Side-chain swaps in a nanobody against an Alistipes four-helix bundle protein

The site on this Alistipes four-helix bundle protein posed a mixed chemical problem: a binder had to cover aromatic and small side chains on neighbouring helices while accommodating the charged residues among them. All structures and binding effects described here were computed, and none was measured.

Target sequence: MSKCNAEFVETIFGLMFETFWMAPYDPRRSDPVMACFERRARYASALLGKTKLASATEAQLYELRKAVADLEESVQWIGGSGLFPRADCTEALERVRRIRGVLAERRGVAAK

Starting nanobody sequence: QVQLVESGGGLVQAGDSLRVSCAGSGFTFSDSVLGWFRQAPGKEREFVASILADDRTYYADSVRGRFTISRDNAESMMYLQMNSLKPEDTAVYYCAALTLDDDPSNPYGASLYWGQGTQVTVSS

A model of the two together, with the target as the first chain:
């Protein structure tokens, strides 16, 4: 049995705390792109961490797909901003797209 | 008010074991993603381990097989059992909690909370 959502949460933690990490007084913190990314990354992680994918309803999968799609959009904006190295942004985008792909292929179970 | 309080840090020798604990209050502990991070002097904070609301776990490669994260939702406690400690494990260890906000004006919000940290020092 796969631990897909644990791996997904760890991936997003890597984006927040490694790839796009910023010290408390880093001038990049004032860019709205980064505030938006942090909000979307926290929400996607919290939602994934609360949801068992094996038993997720279509409504739950819809919310997860939207949260991760919004996160992907923020990573694209970081890539266009020049605030981080291009290679790091490309890799981050690929990892988020892999999460989206797994979520897009799943079907929900009947709501209880 | 949200609080995360670590305890159990100390000075040990290489090869020893140590258990650090985190007490949480002021949020829905059982619905939260919990984790341990660490920061050595002059280095970036790094991920150590996480545990999801349904007890699924994930570990950084550097600690896999040596560290075990666990949670006790009834007592609102999280633990990190650290075995076979190495000098490279020396760091301040922080517990973290990520939970969905219960805020009607921001229904898609989530907050990340941090403890104060506990020092773990592993001498050779």
């Amino acid at each position: 049995m796969s631990k897909c959502n644990a791996e997904f949460v760890e991936t997003i933690f890597g984006l927040m705390f490694e790839t796009f990490w910023m010290a408390p007084y880093d001038p990049r913190r004032s860019d709205p792109v980064m505030a938006c990314f942090e909000r979307r990354a926290r929400y996607a992680s919290a939602l994934l961490g609360k949801t068992k994918l094996a038993s997720a309803t279509e409504a739950q999968l819809y919310e997860l797909r939207k949260a991760v799609a919004d996160l992907e959009e923020s990573v694209q904006w970081i890539g266009g901003s020049g605030l981080f190295p291009r290679a790091d942004c490309t890799e981050a985008l690929e990892r988020v797209r892999r999460i989206r792909g797994v979520l897009a292929e799943r079907r929900g179970v009947a709501a209880k | 008010q949200v609080q995360l309080v670590e305890s159990g840090g100390g000075l040990v020798q290489a090869g020893d074991s140590l258990r650090v604990s985190c007490a949480g209050s002021g949020f829905t502990f059982s619905d939260s993603v919990l984790g341990w991070f660490r920061q050595a002097p002059g280095k970036e904070r790094e991920f150590v381990a996480s545990i999801l609301a349904d007890d699924r776990t994930y570990y950084a490669d550097s600690v896999r097989g040596r560290f075990t994260i666990s949670r006790d939702n009834a007592e609102s406690m999280m633990y990190l059992q650290m075995n076979s400690l190495k000098p490279e494990d020396t760091a301040v260890y922080y517990c973290a909690a990520l939970t969905l906000d219960d805020d009607p004006s921001n229904p898609y919000g989530a907050s990340l909370y941090w403890g104060q940290g506990t020092q773990v020092t592993v001498s050779s």

Residues were numbered sequentially along each chain, without an antibody numbering scheme. In the starting model, the nanobody's framework residues F37, F47 and W114 lay against the target's F13 and F17. CDR2 covered the target's N5, A6 and G49, CDR3 followed the helix carrying R42 to A46, and CDR1 reached K50. Each mutant was built on, and compared with, the best design so far, called the baseline.

Mutant 1. L98F, in CDR3, was predicted to diminish binding sharply. The binder's leucine had nestled among the target's F13, R42, S45 and A46, whereas phenylalanine yielded no reliable model of the complex. A rigid ring was probably too bulky for this space between helices.

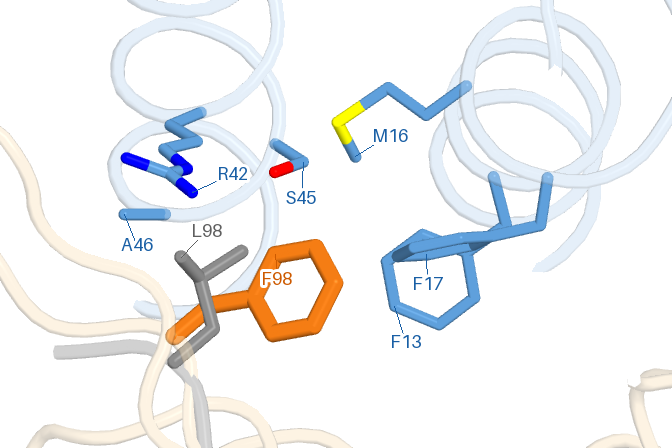
L98F near the target's F13, R42, S45 and A46, with the old side chain in gray, the new one in orange and target residues in blue. Dashes in these pictures mark polar contacts in a single prediction; the description keeps to bonds found in a majority of the models.

Mutant 2. T57I in CDR2 and Y108W in CDR3 together left the score essentially unchanged. Binder residue 57 only grazed the target's A6 in either form, and tryptophan lay against the target's Y43 as tyrosine had. Neither larger side chain found a new partner, and the starting design remained the baseline.

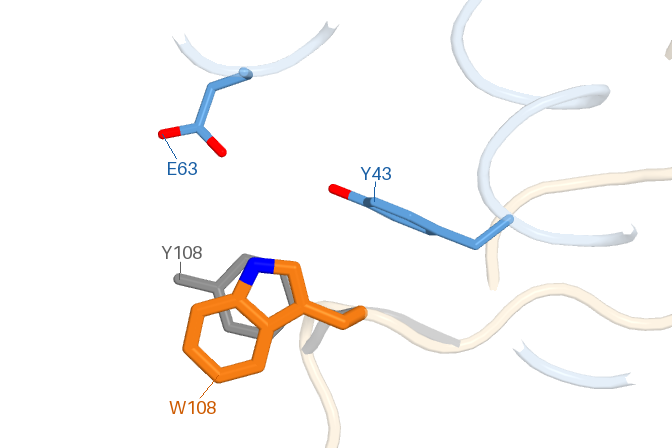
Y108W beside the target's Y43 and E63.

Mutant 3. The combination of D31P in CDR1 with S50D and A53I in CDR2 was far inferior by the score. No dependable pose emerged. Proline could not preserve the salt bridge from the binder's D31 to the target's K50. Aspartate brought charge near the target's F13, and isoleucine added bulk where the binder's backbone had hydrogen-bonded to G49. Any of these could have been responsible.

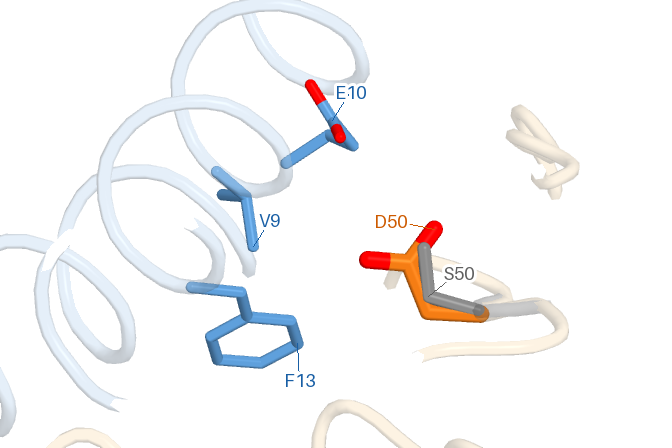
S50D, overlaid on the baseline pose, near the target's V9, E10 and F13.

Mutant 4. D31E with Y108F was predicted to boost binding. The longer acid kept the salt bridge to the target's K50, and phenylalanine still packed against the target's Y43, suggesting that the binder's hydroxyl was dispensable. The binder's D54 drew back from the target's K52. These contacts did not explain the gain or assign it to either swap. Both entered the baseline.

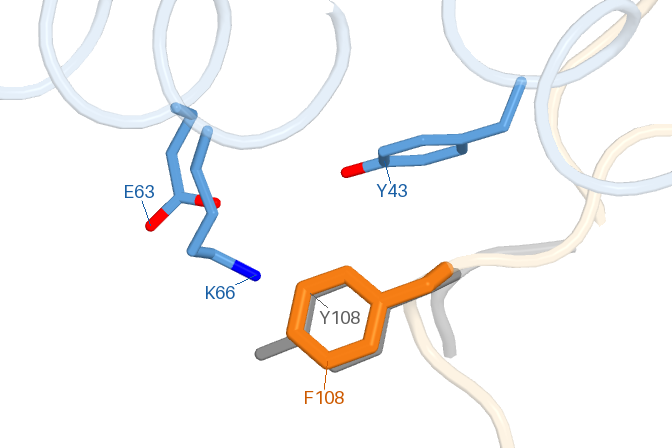
Y108F with the target's Y43, E63 and K66.

Mutant 5. L112E, in CDR3, proved inferior by the score. Leucine had touched the target's F17 and R42, but glutamate kept only R42. The pose shifted, taking the binder's L52 off the target's N5 and A6 while bringing its L100 against L47. A charged group appeared to be a poor substitute for hydrocarbon beside the F17 ring.

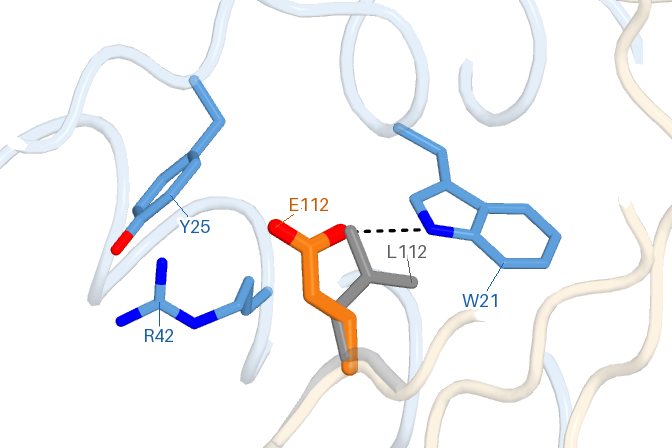
L112E near the target's W21, Y25 and R42, with the baseline binder overlaid on the new pose.

Mutant 6. A large drop in predicted binding followed E31K. The binder's glutamate had paired with the target's K50, and with lysine the complex could not be modelled with confidence. Replacing an attraction with two neighbouring positive charges was the likely cause.

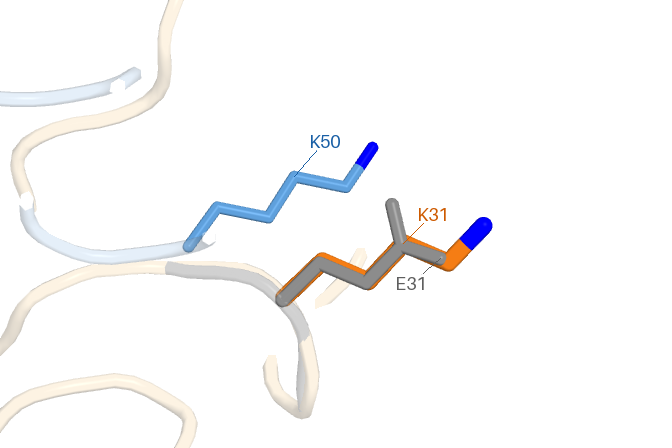
E31K, overlaid on the baseline pose, beside the target's K50.

Mutant 7. L100W and F108Y, both in CDR3, were together predicted to diminish binding greatly. The binder's L100 had rested on the target's Y43 and A46, and its F108 on Y43, but the mutant had no credible pose. Tyrosine at 108 had been tolerated in the starting design, so crowding by tryptophan was the stronger suspect, although it was not tested alone.

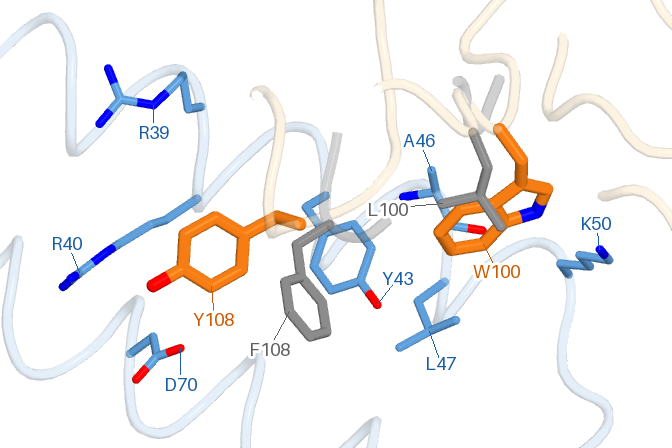
L100W and F108Y, overlaid on the baseline pose, near the target's Y43, A46, L47 and K50.

Mutant 8. By the score, L52F in CDR2 was far inferior. Leucine had fitted against the target's N5, A6, V9 and G49, while phenylalanine left the docking unresolved. Such small target residues allow a close approach, which a larger ring may have obstructed.

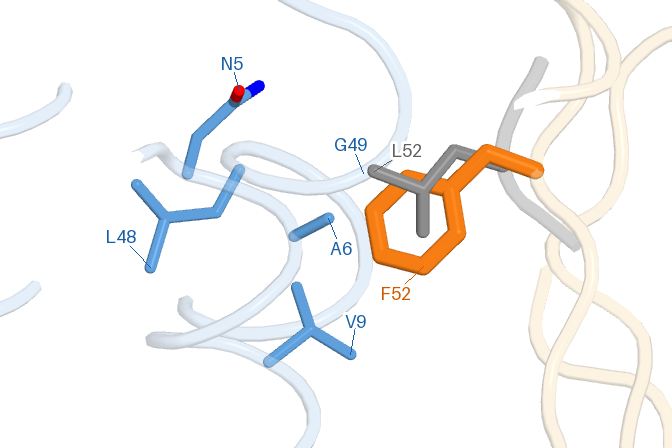
L52F among the target's N5, A6, V9 and G49.

Mutant 9. R56Q, in CDR2, was predicted to boost binding. Arginine had hydrogen-bonded to the target's N5 and the backbone of S2, whereas glutamine only brushed the stretch from S2 to A6. Elsewhere, the binder's L100 gained contact with the target's K50. The lost hydrogen bonds made the gain hard to explain, though shedding a positive charge near the target's K3 and K52 may have helped. Q56 joined the baseline.

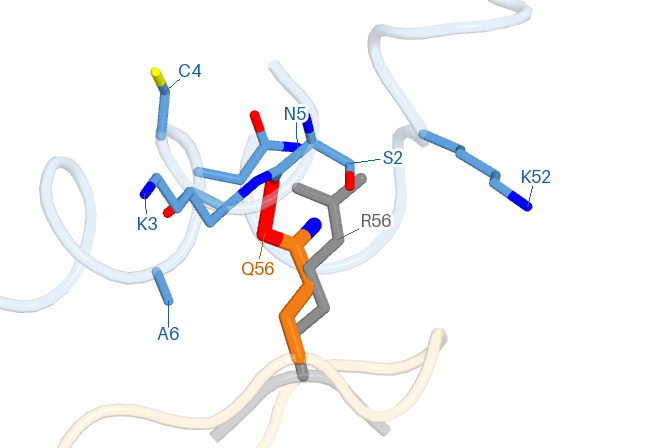
R56Q beside the target's S2, K3, C4, N5 and A6.

Mutant 10. Q56T, L98F and P107E together scored far below the baseline. No trustworthy complex was obtained. The binder's Q56 and P107 had made only glancing contacts, the latter with the target's Y43, whereas L98 had been surrounded by target residues. L98F had caused a similar loss alone and could account for this one, leaving the other swaps unjudged.

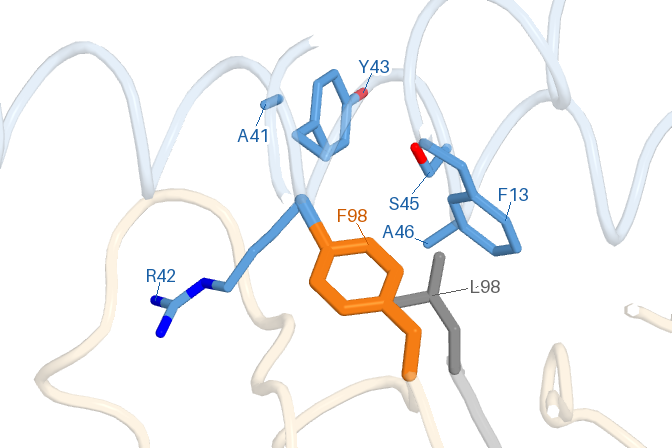
L98F near the target's F13, R42, S45 and A46.

Mutant 11. Predicted binding fell steeply with A53D, Y58S and L112D. Binder residue 53 lost its backbone hydrogen bond to the target's G49 and most of its contact with K50. Serine at 58 hydrogen-bonded to the target's E10 but no longer reached E7, and aspartate at 112 formed a salt bridge with R42 while still touching F17. The binder's R45, F47 and S50 also gained contacts. These additions apparently did not offset a looser CDR2 fit or an acid beside F17, but no single swap could be blamed.

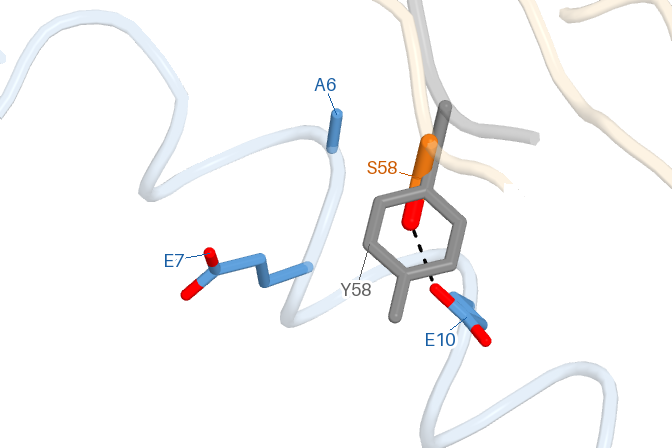
Y58S with the target's A6, E7 and E10.

Mutant 12. D54I, in CDR2, was far inferior by the score. Aspartate had only skimmed the target's K52. With isoleucine, the nanobody adopted a different pose, in which residue 54 packed on the target's R29, S30 and D31 and made a backbone hydrogen bond to the last. The contacts did not reveal why it moved.

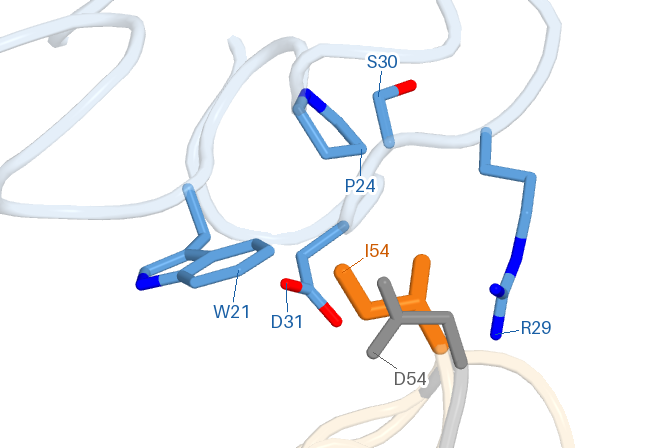
D54I near the target's R29, S30 and D31, with the baseline binder overlaid on the new pose.

Mutant 13. Pairing T99H with L112N in CDR3 was predicted to diminish binding severely. The binder's T99 had scarcely met the target's A46, and L112 had lain on F17; the mutant could not be placed reliably. A polar residue at 112 may again have suited F17 poorly, although the larger histidine could also have interfered.

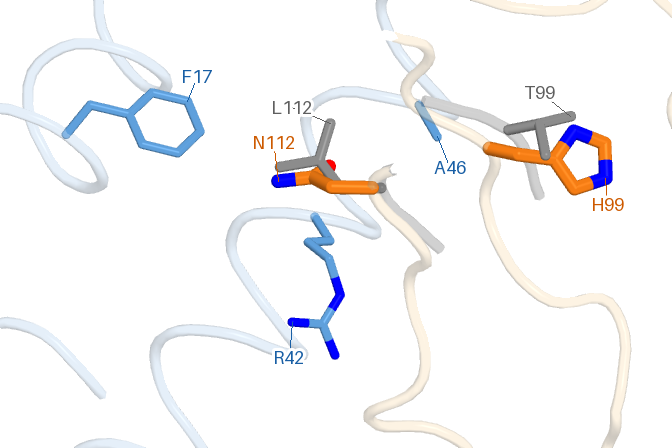
L112N and T99H, overlaid on the baseline pose, near the target's F17, R42 and A46.

Mutant 14. L98D left the design far inferior by the score. No convincing pose replaced the one in which leucine had packed on the target's F13, R42, S45 and A46. Despite the nearby arginine, burying a carboxylate was probably costly. Taken with L98F, this suggested that the position required both nonpolar character and the right size.

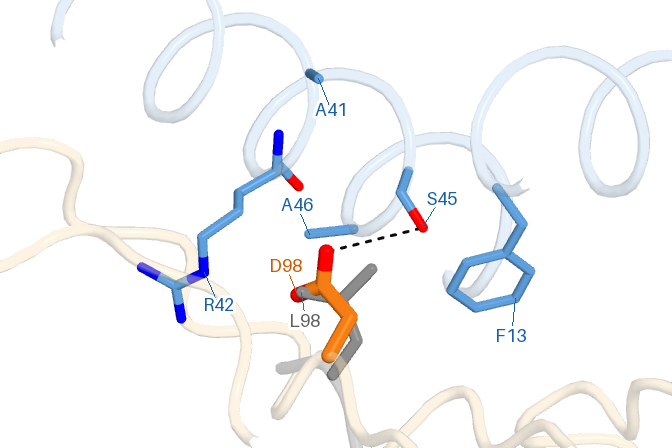
L98D among the target's F13, R42, S45 and A46.

Mutant 15. D54I, P107K and L112M were jointly predicted to boost binding. This time the binder's I54 packed on the target's N5 and G49 through K52, adding a backbone-to-backbone hydrogen bond with G49. Methionine at 112 reached the target's F13 as well as F17, while residue 107 remained marginal to Y43. The binder's Q56 gained a hydrogen bond to the backbone of A6, and its V33 left G49. Since D54I alone had scored poorly, one or both accompanying swaps seemed to support this pose. All three were carried forward.

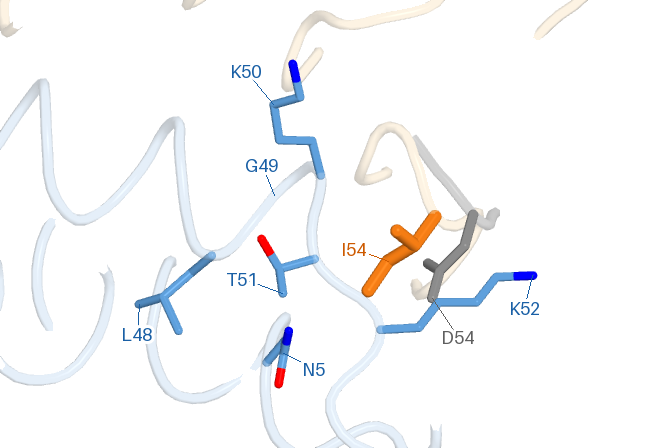
D54I against the target's N5, G49, K50, T51 and K52.

Mutant 16. The reversion I54D was predicted to diminish binding sharply. Aspartate retained only a faint contact with the target's K52, giving up isoleucine's packing and its backbone bond to G49. The binder's A53 left K50 and its Q56 lost the bond to A6, although V33 returned to G49. This isolated a contribution from I54, probably in seating CDR2, in a background containing K107 and M112.

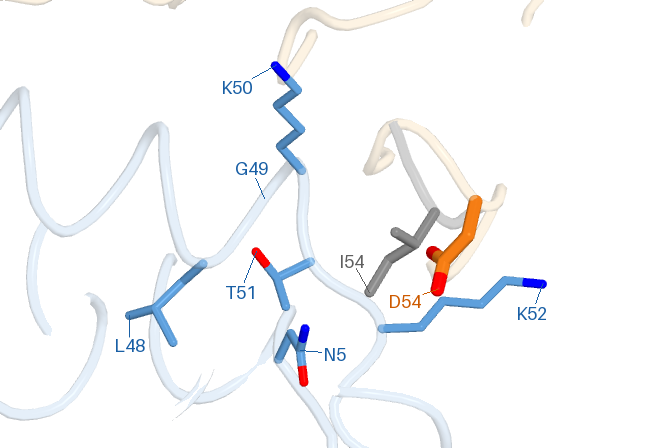
I54D near the target's N5, G49, K50 and K52.

Mutant 17. L100V with F108W was far inferior by the score. The binder's L100 had spanned the target's Y43, A46, L47 and K50, with F108 also on Y43. The mutant docked differently, placing valine on the target's P32 and tryptophan on C36, E73, S74 and W77. Tryptophan at 108 had been tolerated earlier, so valine's shorter reach was a plausible but unproven cause.

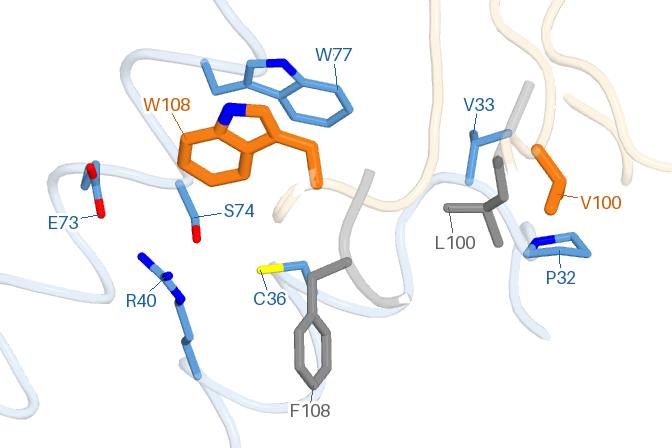
F108W and L100V near the target's P32, C36, E73, S74 and W77, with the baseline binder overlaid on the new pose.

Mutant 15 was the best design overall, carrying D31E, D54I, R56Q, P107K, Y108F and L112M. It was far superior to the starting nanobody by the score, and its interface was predicted with confidence.

Final nanobody sequence: QVQLVESGGGLVQAGDSLRVSCAGSGFTFSESVLGWFRQAPGKEREFVASILAIDQTYYADSVRGRFTISRDNAESMMYLQMNSLKPEDTAVYYCAALTLDDDPSNKFGASMYWGQGTQVTVSS

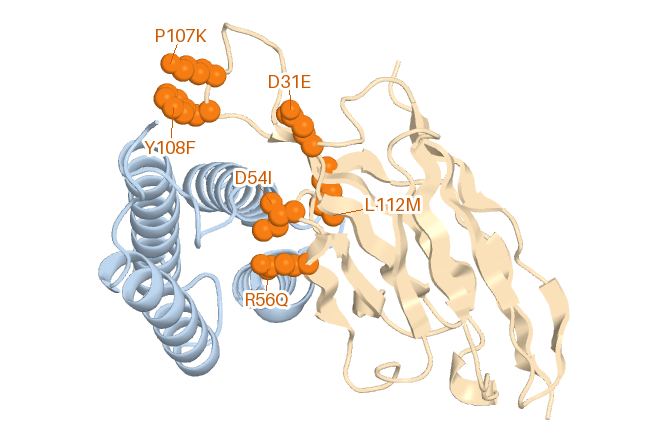
The final complex, with the target in pale blue, the binder in pale orange and side chains that differ from the start as orange spheres.

The predictions favored a closely fitted, largely nonpolar binder surface with an acid at position 31 facing the target's K50. Leucine suited binder positions 52, 98 and 100, which covered the target's small helical residues and the flanks of F13 and Y43. The target's F13 and F17 were best met by leucine or methionine at 112, alongside framework aromatics that were never varied. An aromatic ring at 108, phenylalanine in the best design, covered Y43. In CDR2, the predictions favored glutamine over arginine at 56, and the best design kept A53 and Y58. Isoleucine at 54 helped against the target's G49 to K52, but only in designs that also carried K107 and M112. The models disfavored larger rings at 52 and 98, an acid at 98, a positive charge at 31 and, less certainly, polar residues at 112 or a change of size at 100.